Side-chain replacements in a minibinder against a Lysobacter heme oxygenase

The target is the biliverdin-producing heme oxygenase of Lysobacter.

Target sequence: MSLGPVRSHLRHATASAHGRVDALLPDGVTKHRDYAAYLRAMHRFVATSALPDGARDRYLPLLSDDLQTLGIVGEATPADAEPEDRYERLGWAYVFEGSSLGARLLLRQASALGFDGSAGARYLNEHAASSGWPDLLRQLEDATPDAGQLDRLVAASHRAFAAVEAALRDALRVEKEGTE

Starting binder sequence: SDDDEFTEEEIEEMEKELDKLADKFVKLQKKAKKNKEDGRDKILEKIIKKKKEKTLKKYAKLLKKYGYNALYF

Modelled complex:
Amino acid sequence: MSLGPVRSHLRHATASAHGRVDALLPDGVTKHRDYAAYLRAMHRFVATSALPDGARDRYLPLLSDDLQTLGIVGEATPADAEPEDRYERLGWAYVFEGSSLGARLLLRQASALGFDGSAGARYLNEHAASSGWPDLLRQLEDATPDAGQLDRLVAASHRAFAAVEAALRDALRVEKEGTE
Amino acid sequence: SDDDEFTEEEIEEMEKELDKLADKFVKLQKKAKKNKEDGRDKILEKIIKKKKEKTLKKYAKLLKKYGYNALYF
């Protein structure tokens, strides 16, 4: 059997959304301005998005600390209500927990800028080391959605990537204006 | 393959491989910085850029094996 039809389907269904978001940071966070934009975007995303249980409490303070280390005042944003639907929650979790895989690379890039798990890259250090992705893989392995449930799962992943894209576009605009 | 379940050992091996590729990328980035400081050999600059791109492609390919497409998100 495939890697789990759900995981394979999600990967194919979200491929263009992944591409759009990655294209906003073509060099990752190898430059200070891009790292500042990344942290602003992730702070907004973690503050306002559907996340796995406990993730906001775990990660939002780390992102706030990292922004402060870079001399950036964190923005206050309202939290959205968490979805009740299991498959909608899985769709959001796919995007958030999948980003932990790239966080390993981003952590090394931030390290080259002089930030680490004690100051400036606390979020990346914690997220890269988390078990969230393996835990999500087990949940996807166990999931047997019908067609409607799968559609809601995919739609939630698209909403999550749209939220990341919007947050990153705004953050890049702010960083560009700050250097004019 | 896309069809296989992942054992704890396979996940650990994946994470080790991701870390090796990330370390290689940073090493190449340091070489690029040193080349700029040493008078910017344009041939070496091109070689380092190509190696960084290849390393990121390998990273992305490994992520796809484990069901994810995005390099940074």

Every structure and outcome described here is a computer prediction of the interface, and none comes from an experiment.

The first design makes two replacements in the starting binder, which serves as the template: Asp23Ala and Tyr59Asn. Asp23, in the first helix, forms a salt bridge with the target's Arg108. Tyr59, in the second helix, rests against the target's Leu105 and hydrogen-bonds to the backbone of Leu101 and Leu105. The design is predicted to bind far worse, and it cannot be placed reliably on the target. Alanine has no charge and asparagine has much less reach than tyrosine, so either loss could be responsible.

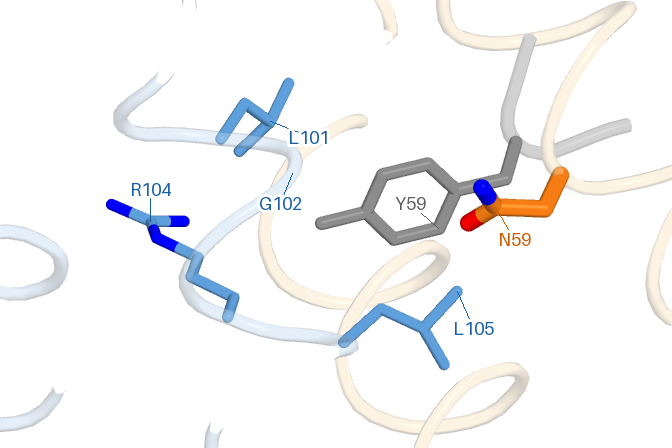
Tyr59Asn beside the target's Leu101, Gly102, Arg104 and Leu105, with the old side chain gray, the new one orange and target residues blue. Each close-up shows one of several predicted models, with close polar atoms joined by dashes; only those that persist from model to model count as bonds in the text.

Tyr66Leu alters a residue in the second helix that only grazes the target's Arg7, Trp133 and Leu137. The replacement is predicted to be neutral. Leucine meets the target's Leu101 and makes a backbone hydrogen bond to Trp133, while small gains and losses appear elsewhere. The tyrosine ring apparently contributes little that leucine cannot match. The template keeps Tyr66.

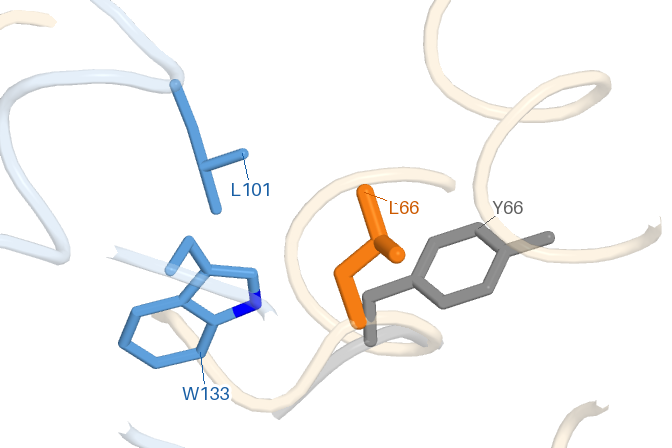
Tyr66Leu with the target's Leu101 and Trp133.

The next design combines Gln29Arg and Tyr72Phe. Gln29, in the first helix, touches the target's Thr30. Tyr72, in the binder's C-terminal tail, lies against the target's Asp22, Leu25, Gly28 and Leu106, with hydrogen bonds to Asp22 and Gly28. Predicted binding is much weaker, and the pair is dropped. Arg29 still touches Thr30, while Phe72 loses the bond to Gly28 but reaches Asp27 and Leu105. These modest shifts do not readily explain so large a decline.

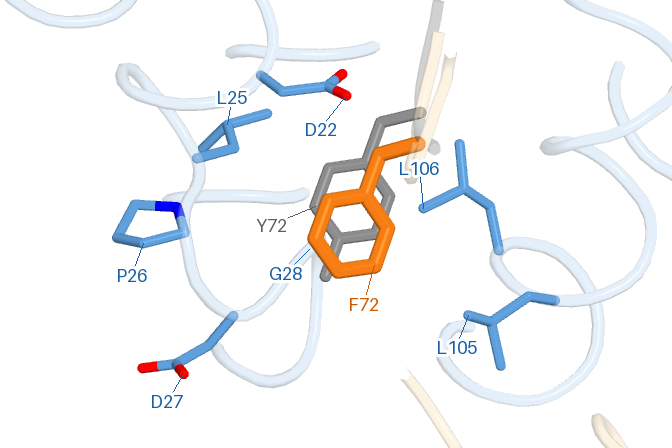
Tyr72Phe among the target's Asp22, Leu25, Gly28, Leu105 and Leu106.

Asp38Asn removes a charge from a first-helix position that has no lasting contact with the target. Predicted binding is essentially unchanged. Asparagine also stays out of the interface, which probably explains the indifference, and the template retains Asp38.

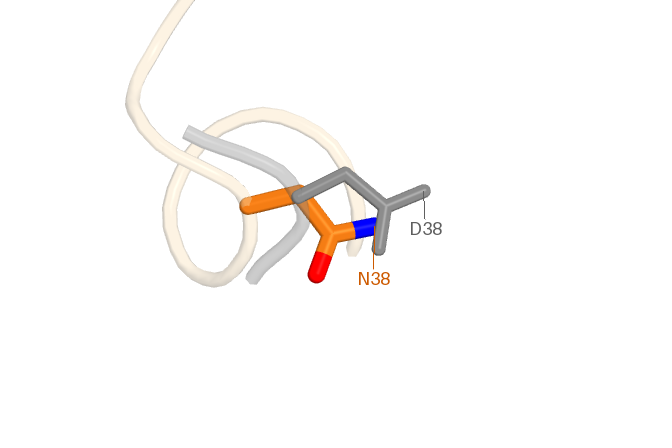
Asp38Asn, with no target residue near enough to be drawn.

Val26Ile and Ala70Val each enlarge a nonpolar side chain. Val26, in the first helix, leans on the target's Arg108. Ala70, in the tail, touches the target's His18 and hydrogen-bonds to it through the backbone. The pair is predicted to be deleterious and is not kept. Ile26 adds a contact with Gln109 and Val70 one with Asp22, but the bond to His18 disappears. Touching more of the target does not guarantee a better fit.

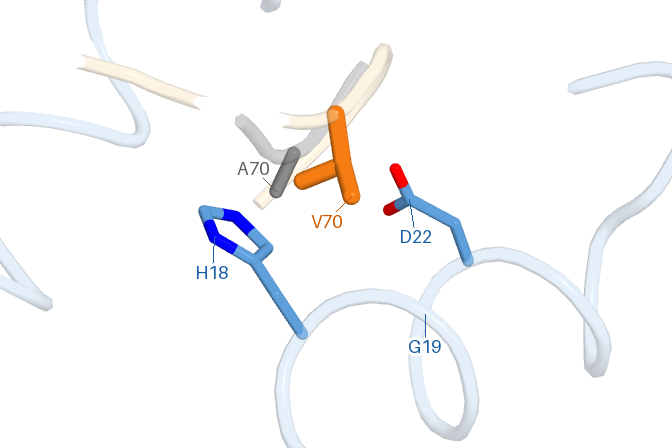
Ala70Val near the target's His18, Gly19 and Asp22.

Ile11Val and Phe25His both fall in the first helix. Ile11 contacts the target's Pro134, and Phe25 spans its Thr30, Leu105 and Gln109. This design is predicted to bind worse, so the template stands. Val11 still reaches Pro134, whereas His25 retains only Leu105. Both new side chains offer less hydrophobic surface, a plausible cause that cannot be assigned to either alone.

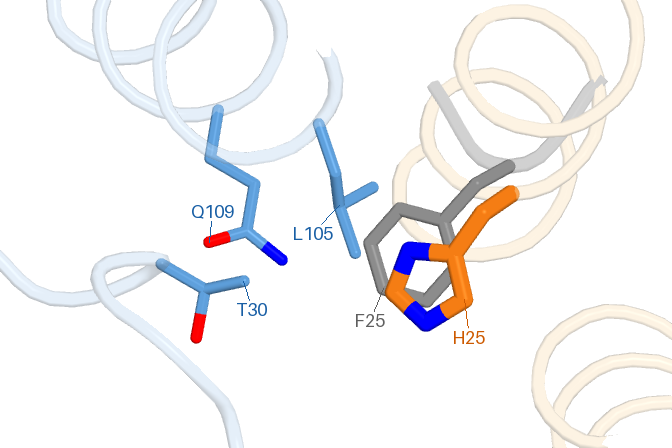
Phe25His with the target's Thr30, Leu105 and Gln109.

Another design pairs Glu15Ala with Tyr59Arg. Glu15, in the first helix, makes a salt bridge with the target's Arg104, and Tyr59 holds the neighboring Leu101 and Leu105. Predicted binding is far weaker, with no dependable bound arrangement, and both are discarded. Besides removing a salt bridge and an aromatic ring, the replacements bring positive charge toward an arginine-rich target helix, which may repel it.

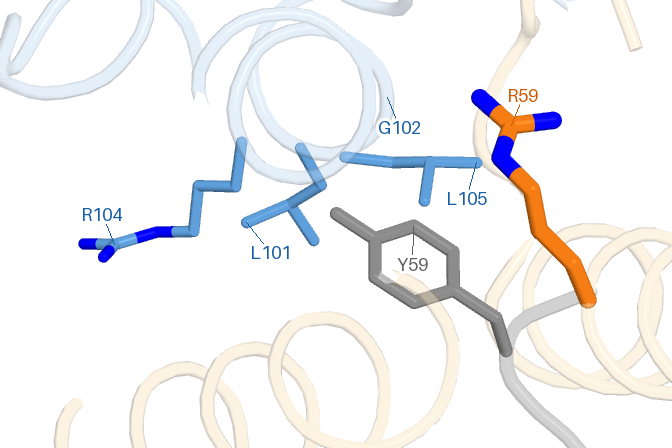
Tyr59Arg beside the target's Leu101, Gly102, Arg104 and Leu105.

Asn69Tyr and Tyr72His change the tail together. Asn69 hydrogen-bonds to the backbone of the target's Arg11 and also touches Ala15 and His18, while Tyr72 lies between Asp22, Leu25, Gly28 and Leu106. The combination is predicted to be strongly deleterious and is set aside. Tyr69 keeps only His18, His72 keeps only Asp22, and neither makes the old hydrogen bonds. The binder's Ala70 and Phe73 lose interactions too, suggesting that the tail as a whole sits less well.

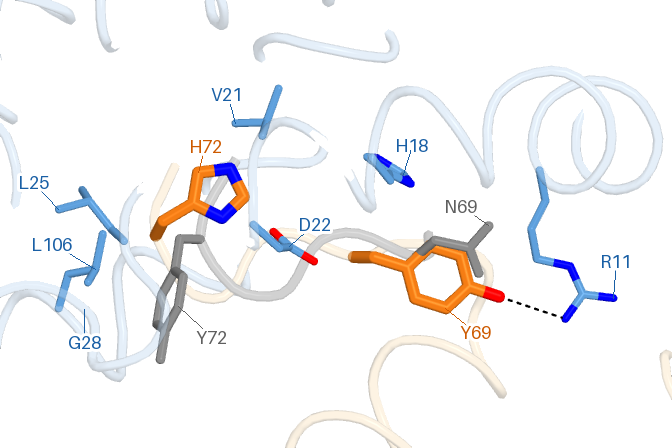
Asn69Tyr and Tyr72His with target residues including Arg11, His18, Asp22, Gly28 and Leu106.

Asp19Lys reverses the charge of a first-helix residue that forms salt bridges with the target's Arg104 and Arg108. The design is predicted to bind far worse, and its position on the target becomes uncertain. Here a single replacement accounts for the result. Lysine most likely turns attraction to the arginines into repulsion, and Asp19 stays in the template.

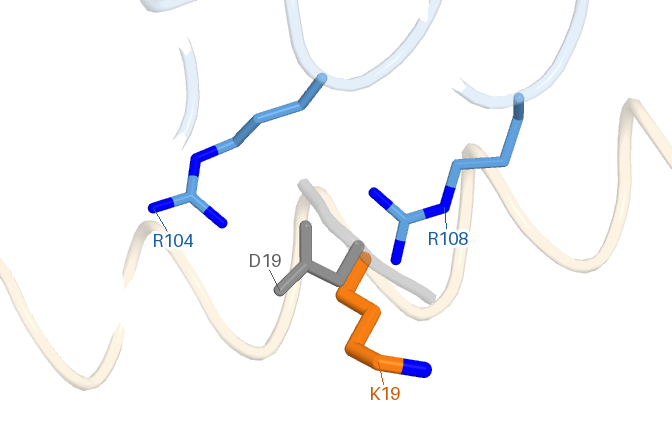
Asp19Lys, overlaid on the template's pose, with the target's Arg104 and Arg108.

Ala22Gln and Tyr68Ile come next. Ala22, in the first helix, sits against the target's Leu105 and Arg108. Tyr68, in the tail, nestles among the target's His18, Tyr94, Gly98 and Trp133 and hydrogen-bonds to the backbone of Val95. Predicted binding is much weaker, no clear complex emerges, and neither is retained. Glutamine may be too large for alanine's space, and isoleucine has neither the ring nor the hydroxyl of tyrosine. Either could be enough.

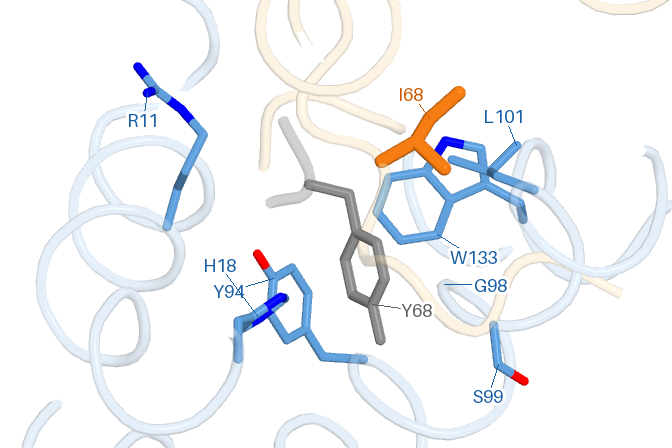
Tyr68Ile, overlaid on the template's pose, among the target's His18, Tyr94, Gly98 and Trp133.

Phe25Tyr and Tyr72Phe add a hydroxyl to one ring and remove it from another. Phe25 touches the target's Thr30, Leu105 and Gln109, and Tyr72 bonds to its Asp22 and Gly28. This design is predicted to bind better and becomes the template. Tyr25 contacts only Leu105. Phe72 keeps the backbone bond to Asp22 and lies against Asp27, Gly28, Leu105 and Leu106. Elsewhere, the binder's Val26 reaches Gln109, its Lys64 touches Arg11, and its Asn69 gains a further hydrogen bond to Arg11.

The gain may come from this wider resettling, though neither replacement can claim it alone. The hydroxyl at position 72 is evidently dispensable here, which casts suspicion on Gln29Arg in the earlier pairing. Likewise, Tyr25 gives up the same contacts as His25 did, so their loss need not be harmful.

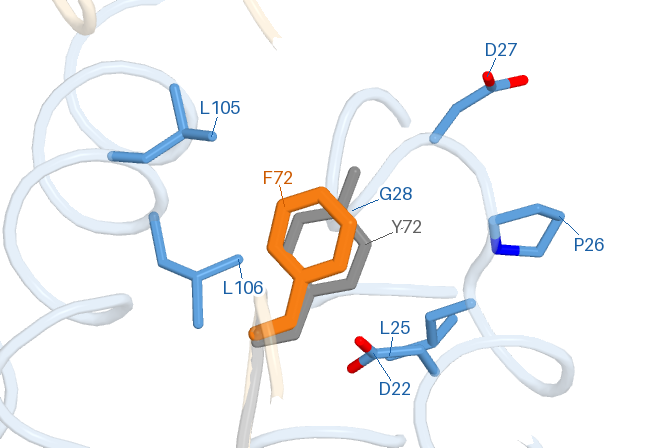
Tyr72Phe with the target's Asp22, Asp27, Gly28, Leu105 and Leu106.

The new template receives Glu5Trp and Tyr59Glu. Glu5, in the N-terminal loop, lies near the like charge of the target's Glu141. Tyr59 still bonds to the backbone of Leu101 and rests on Leu105. The pair is predicted to be strongly deleterious, leaves no trustworthy pose, and is dropped. Designs with asparagine, arginine and glutamate at position 59 have now all fared this way. That points to a need for the tyrosine, although each carried a second replacement.

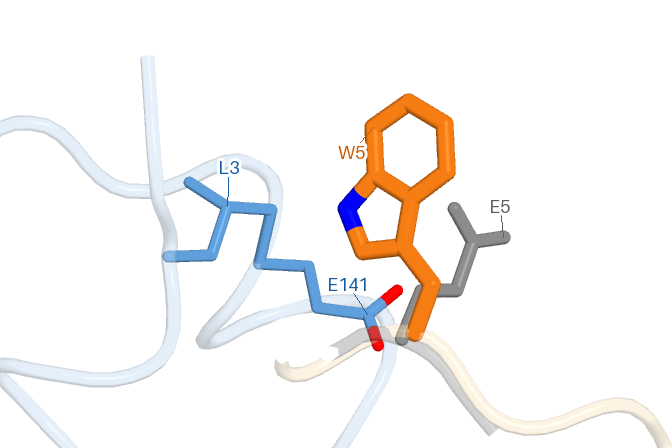
Glu5Trp, overlaid on the template's pose, near the target's Leu3 and Glu141.

Ala70Pro changes the tail residue that touches the target's His18. Predicted binding is far weaker, and the template keeps alanine. Proline still touches His18, but the binder's Asn69 loses its hydrogen bonds to Arg11 and its Tyr68 loses contact with Phe161. Proline restricts the backbone, and in this template it seems to unsettle its neighbors.

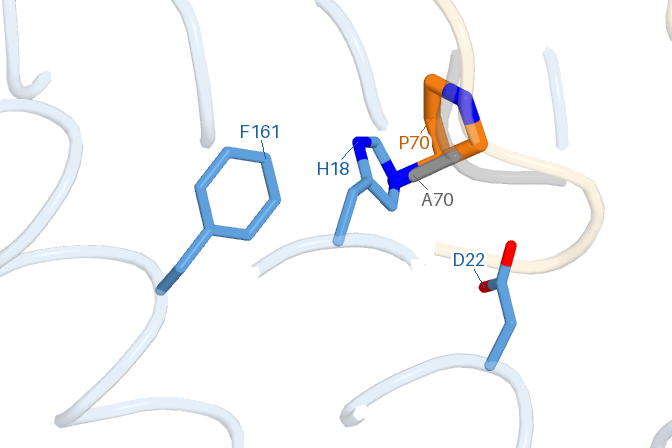
Ala70Pro with the target's His18, Asp22 and Phe161.

Glu5Arg reverses the charge lying close to the target's Glu141. The replacement is predicted to be beneficial and enters the template. Arg5 forms salt bridges with Glu141 and Asp142, and the binder's Asp4 and Phe6 gain backbone hydrogen bonds to the target's Arg7 and Arg138, respectively. Exchanging repulsion for attraction probably helps the whole loop settle.

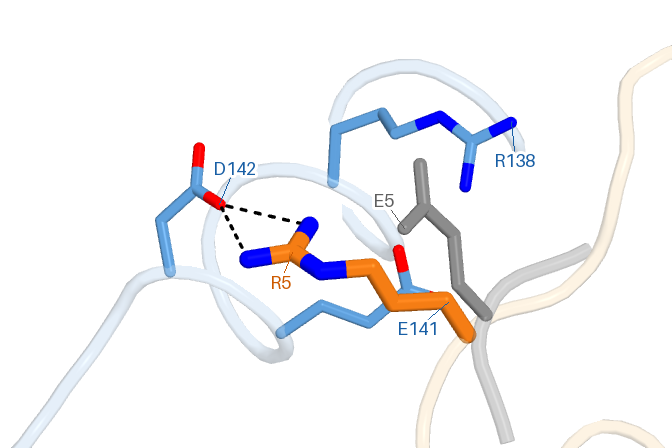
Glu5Arg with the target's Arg138, Glu141 and Asp142.

Glu15Tyr and Ala70Pro are then made together. Glu15 has its salt bridge to the target's Arg104, while Ala70 now only brushes His18 and Asp22. The design is predicted to bind better, and both are carried forward. Tyr15 gives up the salt bridge but spreads across Leu101, Arg104 and Pro134, and the binder's Met14 also reaches Leu101. Pro70 remains at the margin, and this time Asn69 keeps its bonds to Arg11. Broader packing by the ring is a plausible source of the gain, but Tyr15 is never tested alone. Proline's earlier result came in a different template, so its effect may depend on context.

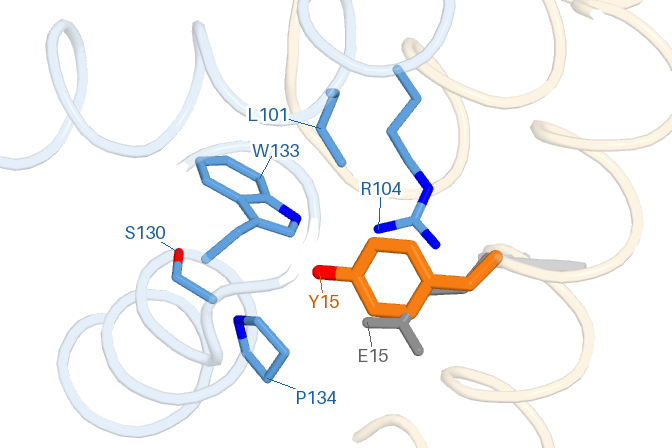
Glu15Tyr among the target's Leu101, Arg104, Ser130, Trp133 and Pro134.

This design is the best overall and is predicted to bind far better than the starting binder, with a confidently modelled interface. It carries Glu5Arg, Glu15Tyr, Phe25Tyr, Ala70Pro and Tyr72Phe.

Final binder sequence: SDDDRFTEEEIEEMYKELDKLADKYVKLQKKAKKNKEDGRDKILEKIIKKKKEKTLKKYAKLLKKYGYNPLFF

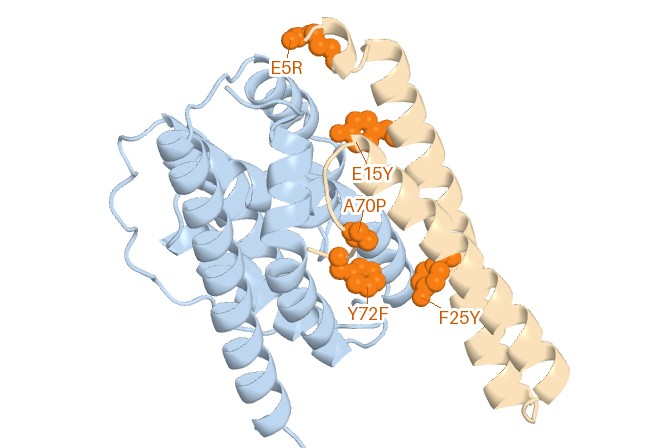
The whole final complex, with the target pale blue, the binder pale orange and side chains that differ from the start as orange spheres.

The predictions favor a binder that matches the target's local charges, with aspartate at position 19 facing Arg104 and Arg108, and arginine at position 5 facing Glu141 and Asp142. These preferences rest on single replacements. Paired replacements suggest keeping Asp23 opposite Arg108, a small residue at 22, and tyrosine or phenylalanine rings at 15 and 25 over the target's Leu101 and Leu105, with Tyr59 alongside. In the tail they favor Tyr68 and Asn69 for their fit and hydrogen bonds, and Phe72 beside the target's Leu105 and Leu106. The unvaried Phe73 adds hydrophobic contact with the target's Val21, Leu25, Val164 and Leu168.

Binder positions 38 and 66 tolerate the replacements tried. The predictions argue against positive charge opposite Arg104 and Arg108 and, less directly, against trading the interface rings for smaller or more polar side chains. Proline at 70 is supported only in the company of Arg5 and Tyr15.